Mutating a nanobody against a Caldisphaera DUF424 protein

The target was a DUF424 domain-containing protein from Caldisphaera: MSYYINIINLETGEIMISMADKEIIGKKFEQRDGIVIDVDQNFYGSKLVDDEEALIYLKSADILILTGSKIVDMAIKEGIVNPDSVLEINGVKHVQVYKFAF

The starting nanobody, numbered sequentially along its chain, was: DVQLVESGGGLVQPGGSLRLSCAASGRTLSSYAMGWFRQAPGKAREFVVAIQGDEIKGDAVSLEGRFTISRDNAKNTVYLQINSLRPEDTAVYYCASKTYSFFLIPGIPELYDYWGQGTLVTVSS

Computed backbone of the complex, before any changes:
């Protein structure tokens, strides 16, 4: 089990899924200019999933909020996340993706 | 921790204007995202507009540009100017904040960490 996950049904009916690498849960990462990533367990959830289940969720969500090199690199490898949209703060990768039906 | 208090709601006539205030206490909010949402009885919360740093993020098309956000950093306060009020603008108006410095998708209420108690705006029919 490598990733925390939270599945959030938005008021609009869209499914937002947040995932974070297990090892960074509860930590805060800050750059000199005050940009902060807070890997808050309430936001990223208490349920753990493995790589196989995480990939299913990556493909199914309307909105993804991903924090950690492992989950972000998986999403890049699968073509779900454009590498140019990834933010790196103090060595931690973070990305936010809104998937559209065209 | 941040505490947010909205004020300035009330009863107004159609075509009137109101200025809502959201006073923040605790941390200074000048570099954080601040958003306004509203909720009519029995409806989901609706995004109005947000500000992050100097950048305004809003749904001006759906609200026809009648809602303007501004910030006074000296007073640690965010404002919502509402013009050309209509009966369908009747709602409880909430301010919300995200305490992180980088911007998230601004129209998703679940992404905001702190919420005020709301201020009621009633537009007479």
């Amino acid at each position: 089990m490598s990733y925390y996950i939270n599945i959030i049904n938005l008021e609009t009916g869209e499914i937002m899924i947040s995932m974070a690498d297990k090892e960074i849960i509860g930590k805060k990462f800050e750059q000199r200019d005050g940009i902060v990533i807070d890997v808050d367990q309430n936001f990223y959830g208490s349920k753990l999933v493995d790589d196989e289940e995480a990939l299913i969720y990556l493909k199914s969500a309307d909105i993804l909020i991903l924090t950690g090199s492992k989950i972000v690199d998986m999403a890049i490898k699968e073509g779900i996340v454009n590498p140019d949209s990834v933010l790196e703060i103090n060595g931690v990768k973070h990305v936010q993706v809104y998937k559209f039906a065209f | 921790d941040v505490q947010l208090v909205e004020s300035g709601g009330g009863l107004v006539q159609p075509g009137g204007s109101l200025r809502l205030s959201c006073a923040a206490s605790g941390r200074t909010l000048s570099s954080y995202a601040m958003g306004w949402f509203r909720q009519a009885p029995g409806k989901a919360r609706e995004f109005v507009v947000a500000i992050q740093g100097d950048e305004i993020k809003g749904d001006a098309v759906s609200l026809e540009g009648r809602f303007t956000i501004s910030r006074d950093n000296a007073k640690n306060t965010v404002y919502l100017q509402i013009n050309s009020l209509r009966p369908e603008d009747t709602a409880v108006y909430y301010c919300a904040s995200k305490t992180y410095s980088f911007f998230l998708i601004p129209g998703i209420p679940e992404l905001y960490d702190y919420w005020g108690q709301g201020t009621l705006v009633t537009v007479s029919s």

Every structure here was computed, and every verdict on binding is a prediction drawn from a modeled interface, not a measurement.

The first round changed the nanobody's CDR3, with glutamate in place of Leu104, arginine in place of Ile108, valine in place of Pro109 and phenylalanine in place of Leu111. This was predicted to be strongly deleterious, and no reliable pose emerged. Ile108 had rested on the target's Leu10, Met16 and Ile63, a greasy patch probably ill suited to a charge. The starting design remained the running best.

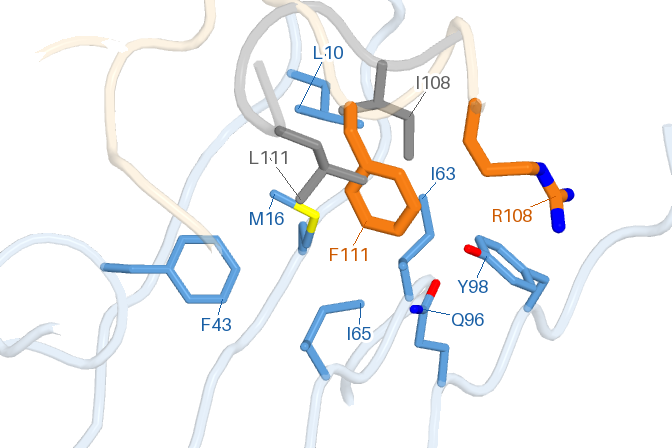
Mutations at 111 and 108 near target Leu10, Met16, Phe43 and Ile63, with old side chains gray, new ones orange and target residues blue. Dashes in these pictures mark polar contacts in a single prediction; the discussion ignores those that don't recur across predictions.

Next came phenylalanine in place of Leu29 and aspartate in place of Tyr32 in CDR1, glycine in place of Glu55 in CDR2, and proline in place of Lys98 in CDR3. The set was predicted to be very damaging and was dropped. None of these positions had steadily touched the target, so contacts did not explain why the pose became uncertain.

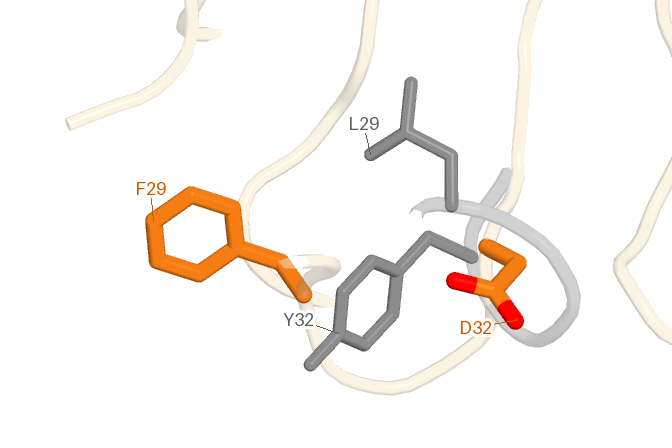
Phe29 and Asp32 laid onto the earlier pose, with no target residue close enough to draw.

Round three put proline in place of Leu29, tyrosine in place of Lys57 in CDR2, proline in place of Phe103 and glycine in place of Leu104. It was predicted to be beneficial and became the running best. Phe103 had lacked a steady partner, but in a shifted pose Pro103 nestled against the target's Ile35, Ile37 and Leu87 and made a backbone hydrogen bond to Gln96. Position 104 lost its packing on Gln96, while the nanobody's Ser101 paired backbones with target Asp38. A compact proline beside a flexible glycine may have seated the loop better, though no mutation was tested alone. Positions 29 and 57 made no steady contact.

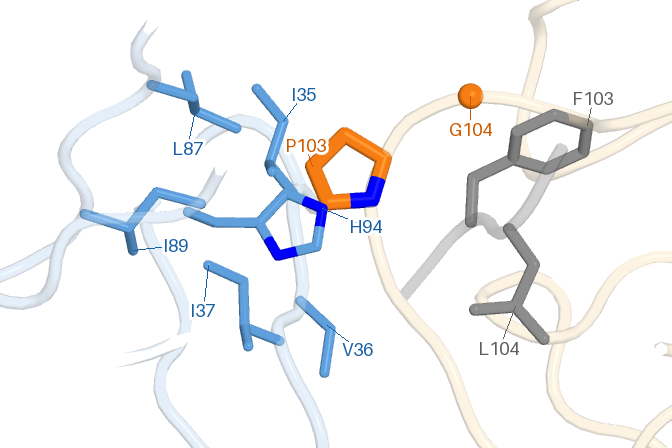
Pro103 and Gly104 near target Ile35, Ile37 and Leu87, with the old binder laid onto the new pose.

Glutamate in place of Tyr32, phenylalanine in place of Tyr100, tryptophan in place of Phe102 and tyrosine in place of Leu111 were together predicted to be highly deleterious. The complex could not be placed reliably. Phe102 had fitted among the target's Phe43, Ile65, His94 and Gln96, where tryptophan may have been too bulky.

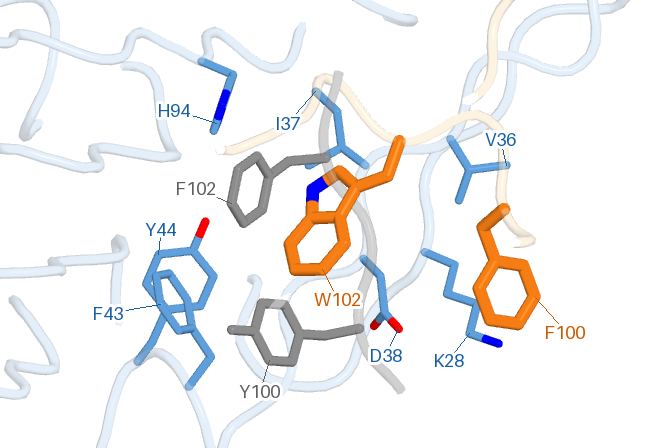
Trp102 and Phe100 near target Asp38, Phe43 and His94.

Round five introduced isoleucine in place of Thr28, lysine in place of Tyr32, serine in place of Lys98 and lysine in place of Thr99. These CDR1 and CDR3 mutations were predicted to be highly advantageous, and all joined the running best. No new side chain touched the target steadily, leaving the size of the gain unexplained. Tyr32 and Thr99 had grazed the target's Asp38, so lysines might have offered favorable electrostatics at a distance. Elsewhere, Tyr100 gained target Asn42 and Gly104 a backbone hydrogen bond to target Gln96, while framework Arg45 lost its salt bridge to target Glu11.

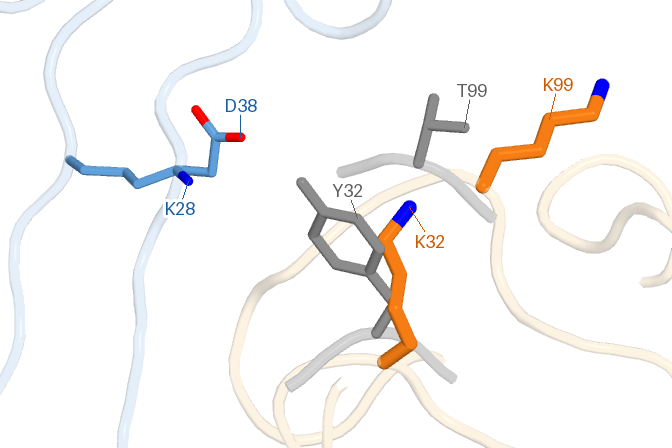
Lys32 and Lys99 with target Lys28 and Asp38.

The following round tried arginine in place of Tyr100, aspartate in place of Gly104, isoleucine in place of Pro106 and aspartate in place of Leu111. The prediction was severely damaging, with no trustworthy pose, and the round-five design stayed the running best. Leu111 had covered the target's Met16 and Phe43, where burying a carboxylate would probably be costly.

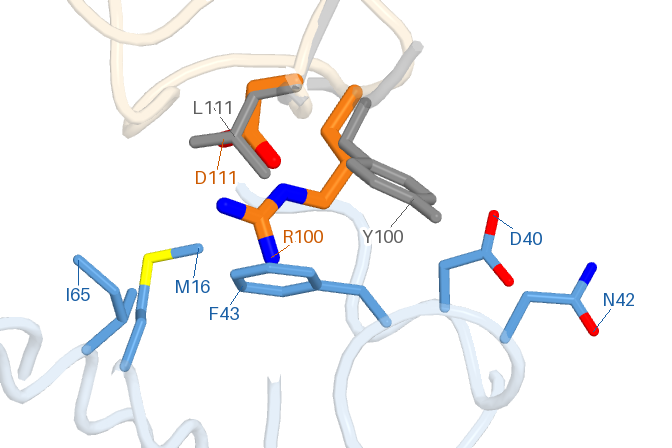
Arg100 and Asp111 laid onto the earlier pose near target Met16, Asp40 and Phe43.

Tyrosine in place of Ser101, glutamate in place of Phe102, tyrosine in place of Pro106 and phenylalanine in place of Glu110 were predicted to be strongly deleterious. No dependable pose remained. The nanobody's Glu110 had sat near a like charge, the target's Glu11, but had also hydrogen-bonded to its backbone. Any relief from removing that repulsion may have been outweighed by putting an acid into Phe102's largely nonpolar site.

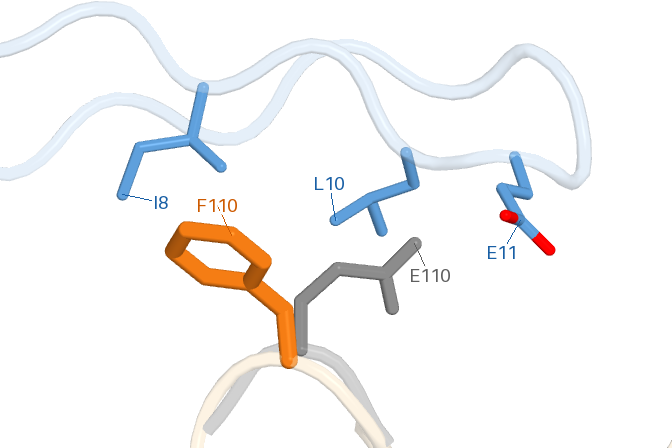
Phe110 laid onto the earlier pose beside target Ile8, Leu10 and Glu11.

Round eight combined threonine in place of Tyr100, valine in place of Pro103, glutamine in place of Gly104 and histidine in place of Pro106, and was predicted to be very damaging. The pose shifted. Thr100 kept only the target's Phe43, Val103 left the Ile35, Ile37, Leu87 and Ile89 cluster, and His106 lost Tyr98. Gln104 added a backbone hydrogen bond to target Tyr98, apparently too little compensation for the lost packing and for Ser101's broken pairing with target Asp38.

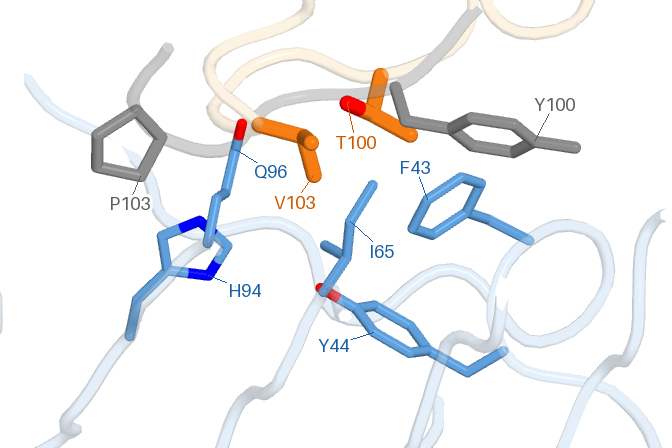
Val103 and Thr100 near target Phe43, His94 and Gln96, with the old binder laid onto the new pose.

With aspartate in place of Ser101, lysine in place of Pro103, valine in place of Ile108 and proline in place of Glu110, the predicted effect was markedly deleterious. In a shifted pose, Asp101 and Lys103 held no steady contact, and Val108 only brushed the target. Pro110 reached target Met16 but lacked the hydrogen bond to Glu11. Lysine seemed a poor match for the hydrophobic cluster that had held proline.

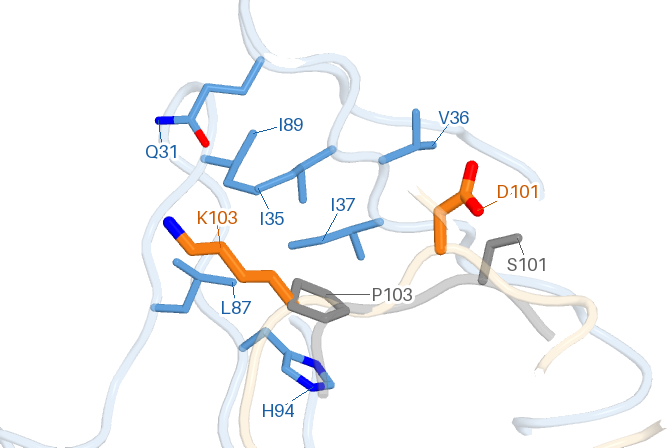
Lys103 and Asp101 near target Ile35, Ile37, Leu87 and Ile89.

Round ten used leucine in place of Phe102, arginine in place of Pro103, valine in place of Pro106 and tyrosine in place of Glu110. It was predicted to be highly damaging, and the pose was unresolved. Removing both prolines may have loosened the loop, besides presenting a charge to the target's Ile37, Leu87 and Ile89.

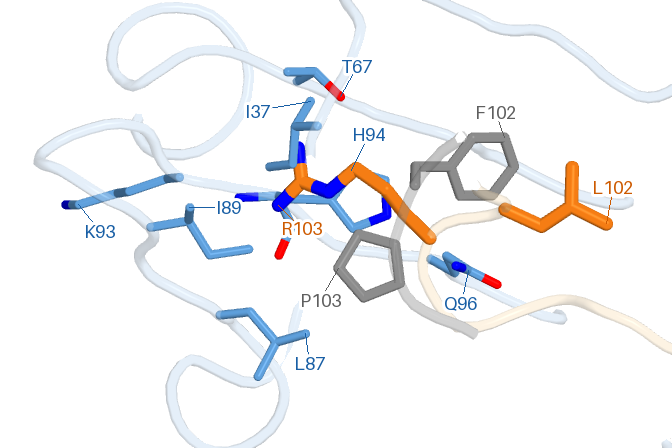
Arg103 and Leu102 laid onto the earlier pose near target Ile37, Leu87 and His94.

Then came glycine in place of Ser31, alanine in place of Tyr100, proline in place of Phe102 and aspartate in place of Glu110, a combination predicted to be severely deleterious. No convincing complex formed. Ser31 in CDR1 had leaned on the target's Val36, and both aromatic rings on its Phe43, so the smaller replacements probably covered too little surface.

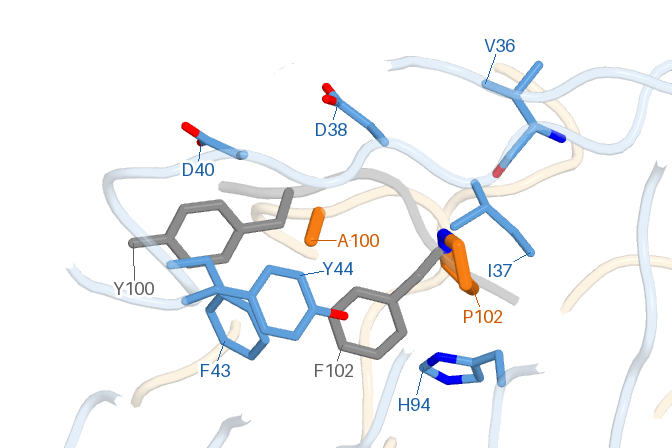
Pro102 and Ala100 near target Asp40, Phe43 and His94.

In round twelve, tyrosine in place of Phe102, phenylalanine in place of Pro103, aspartate in place of Glu110 and aspartate in place of Leu111 were predicted to be strongly damaging. The nanobody adopted a different pose, with Tyr102 on the target's Met16 and Phe43, and Phe103 on Ile37, Leu87 and His94. Neither aspartate found a steady partner, suggesting that the rings could not make up for releasing the far end of CDR3.

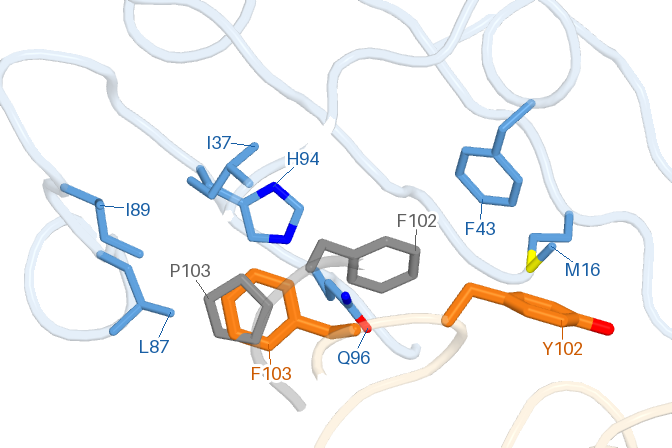
Phe103 and Tyr102 near target Met16, Ile37, Phe43 and Leu87.

A strongly deleterious prediction followed for proline in place of Ser31, leucine in place of Phe102, histidine in place of Ile108 and threonine in place of Leu111. The pose was uncertain. Ile108 and Leu111 had together covered the target's Leu10, Met16 and Phe43, a surface likely to suit more polar side chains less well.

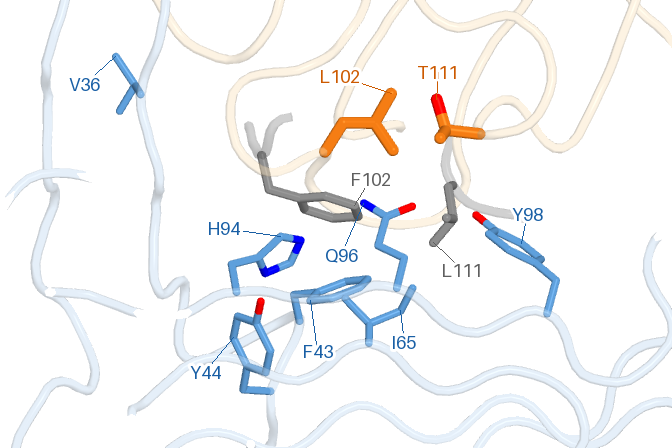
Leu102 and Thr111 near target Phe43, Ile65 and His94.

Round fourteen placed methionine in place of Ser31, tyrosine in place of Ser101, lysine in place of Pro106 and arginine in place of Leu111. This was predicted to be very damaging, without a credible pose. Larger residues might have crowded the target strand carrying Val36 and Asp38, and the two positive charges replaced nonpolar contacts with its Tyr98, Met16 and Phe43.

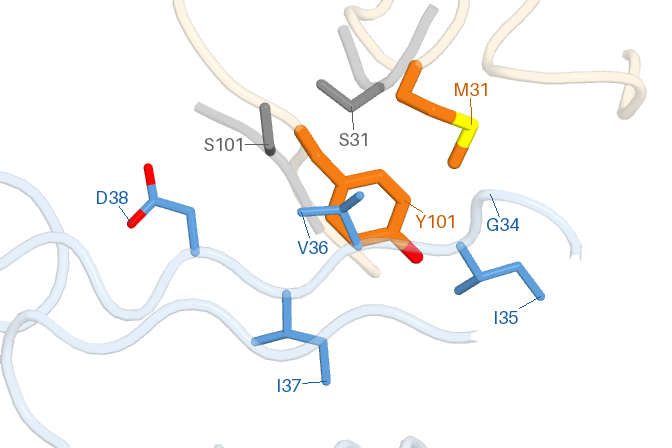
Tyr101 and Met31 laid onto the earlier pose beside target Gly34 through Asp38.

Phenylalanine in place of Tyr100, aspartate in place of Ser101, leucine in place of Phe102 and phenylalanine in place of Leu111 were predicted to be highly deleterious. Phe100 lost the target's Asp40 and Asn42, perhaps for want of a hydroxyl, and Leu102 lost Ile65 and His94. Asp101 preserved the backbone pairing but brought its charge close to target Asp38. Phe111 picked up target Ile65, evidently not enough to offset these changes.

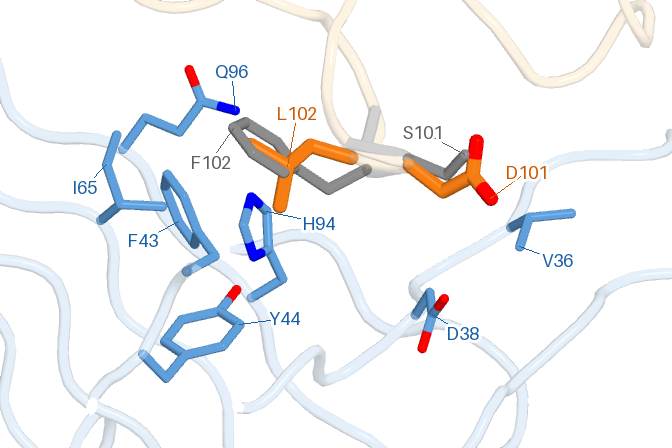
Leu102 and Asp101 near target Val36, Asp38, Phe43 and Ile65.

Round sixteen brought tyrosine in place of Pro103, phenylalanine in place of Gly104, tyrosine in place of Ile108 and leucine in place of Glu110. The mutations were predicted to be severely damaging, and no pose was well supported. Two large rings may have disturbed the compact segment whose backbone had bonded to the target's Gln96.

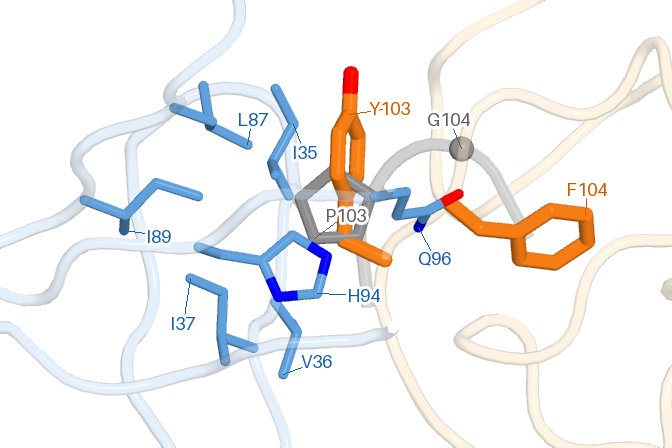
Tyr103 and Phe104 near target Ile35, Ile37, Leu87 and Gln96.

For serine in place of Tyr100, glutamine in place of Pro103, glutamine in place of Gly104 and lysine in place of Pro106, the prediction was markedly deleterious. As the pose shifted, Ser100 and Lys106 had no steady contacts, Gln103 merely skimmed the target's Gln96, and Ser101 lost its pairing with target Asp38. Gln104 reached target Ile37 and His94, but these polar residues seemed unable to replace the rings' packing.

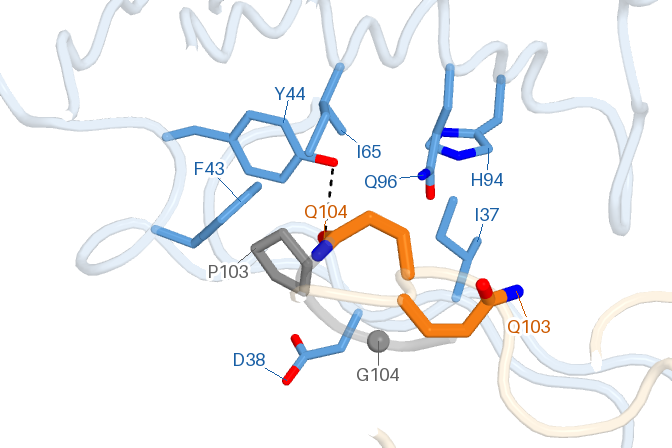
Gln103 and Gln104 near target Ile37, His94 and Gln96, with the old binder laid onto the new pose.

Round eighteen tested phenylalanine in place of Tyr100, leucine in place of Phe102, leucine in place of Ile108 and methionine in place of Leu111. It was predicted to be strongly damaging and gave no reliable pose. That such conservative mutations fared so poorly suggested that the surface around the target's Met16 and Phe43 needed particular shapes as well as hydrophobicity.

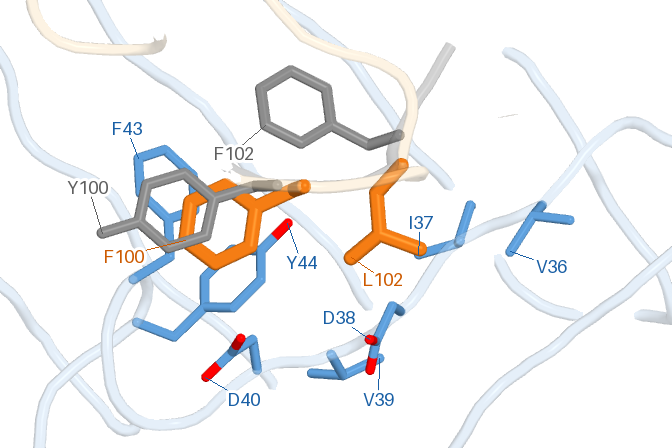
Leu102 and Phe100 laid onto the earlier pose near target Asp40, Phe43 and Tyr44.

The best design overall was that of round five, which retained the round-three mutations. It had a confidently modeled interface and was predicted to bind far better than the start: DVQLVESGGGLVQPGGSLRLSCAASGRIPSSKAMGWFRQAPGKAREFVVAIQGDEIYGDAVSLEGRFTISRDNAKNTVYLQINSLRPEDTAVYYCASSKYSFPGIPGIPELYDYWGQGTLVTVSS

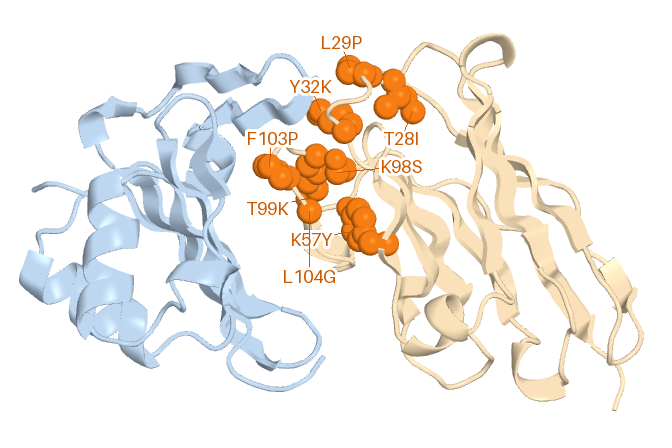
The final complex, with the target pale blue, the binder pale orange and side chains that differ from the start as orange spheres.

The predictions favored a CDR3 fitted closely to the target's nonpolar surface. They favored tyrosine at 100 against target Asp40, Asn42 and Phe43, phenylalanine at 102 against Phe43, Ile65 and His94, and proline at 103 against Ile35, Ile37, Leu87 and Ile89. Proline at 106 covered target Tyr98, and aliphatic side chains at 108 and 111 covered Leu10, Met16 and Phe43. Small residues suited the rest, with Ser31 on target Val36, Ser101 pairing with the Asp38 backbone, and Gly104 joining Pro103 in bonding to Gln96. Glu110 held the target's Leu10 and Glu11 despite the neighboring like charge, and the lysines at 32 and 99 belonged to a favored set without steady contacts.

The predictions disfavored charges on the hydrophobic patches, an acid at 101, bulk at 101, 103 or 104, and replacing the aromatics at 100 and 102. Because mutations always came in groups, these preferences remain inferences about individual positions.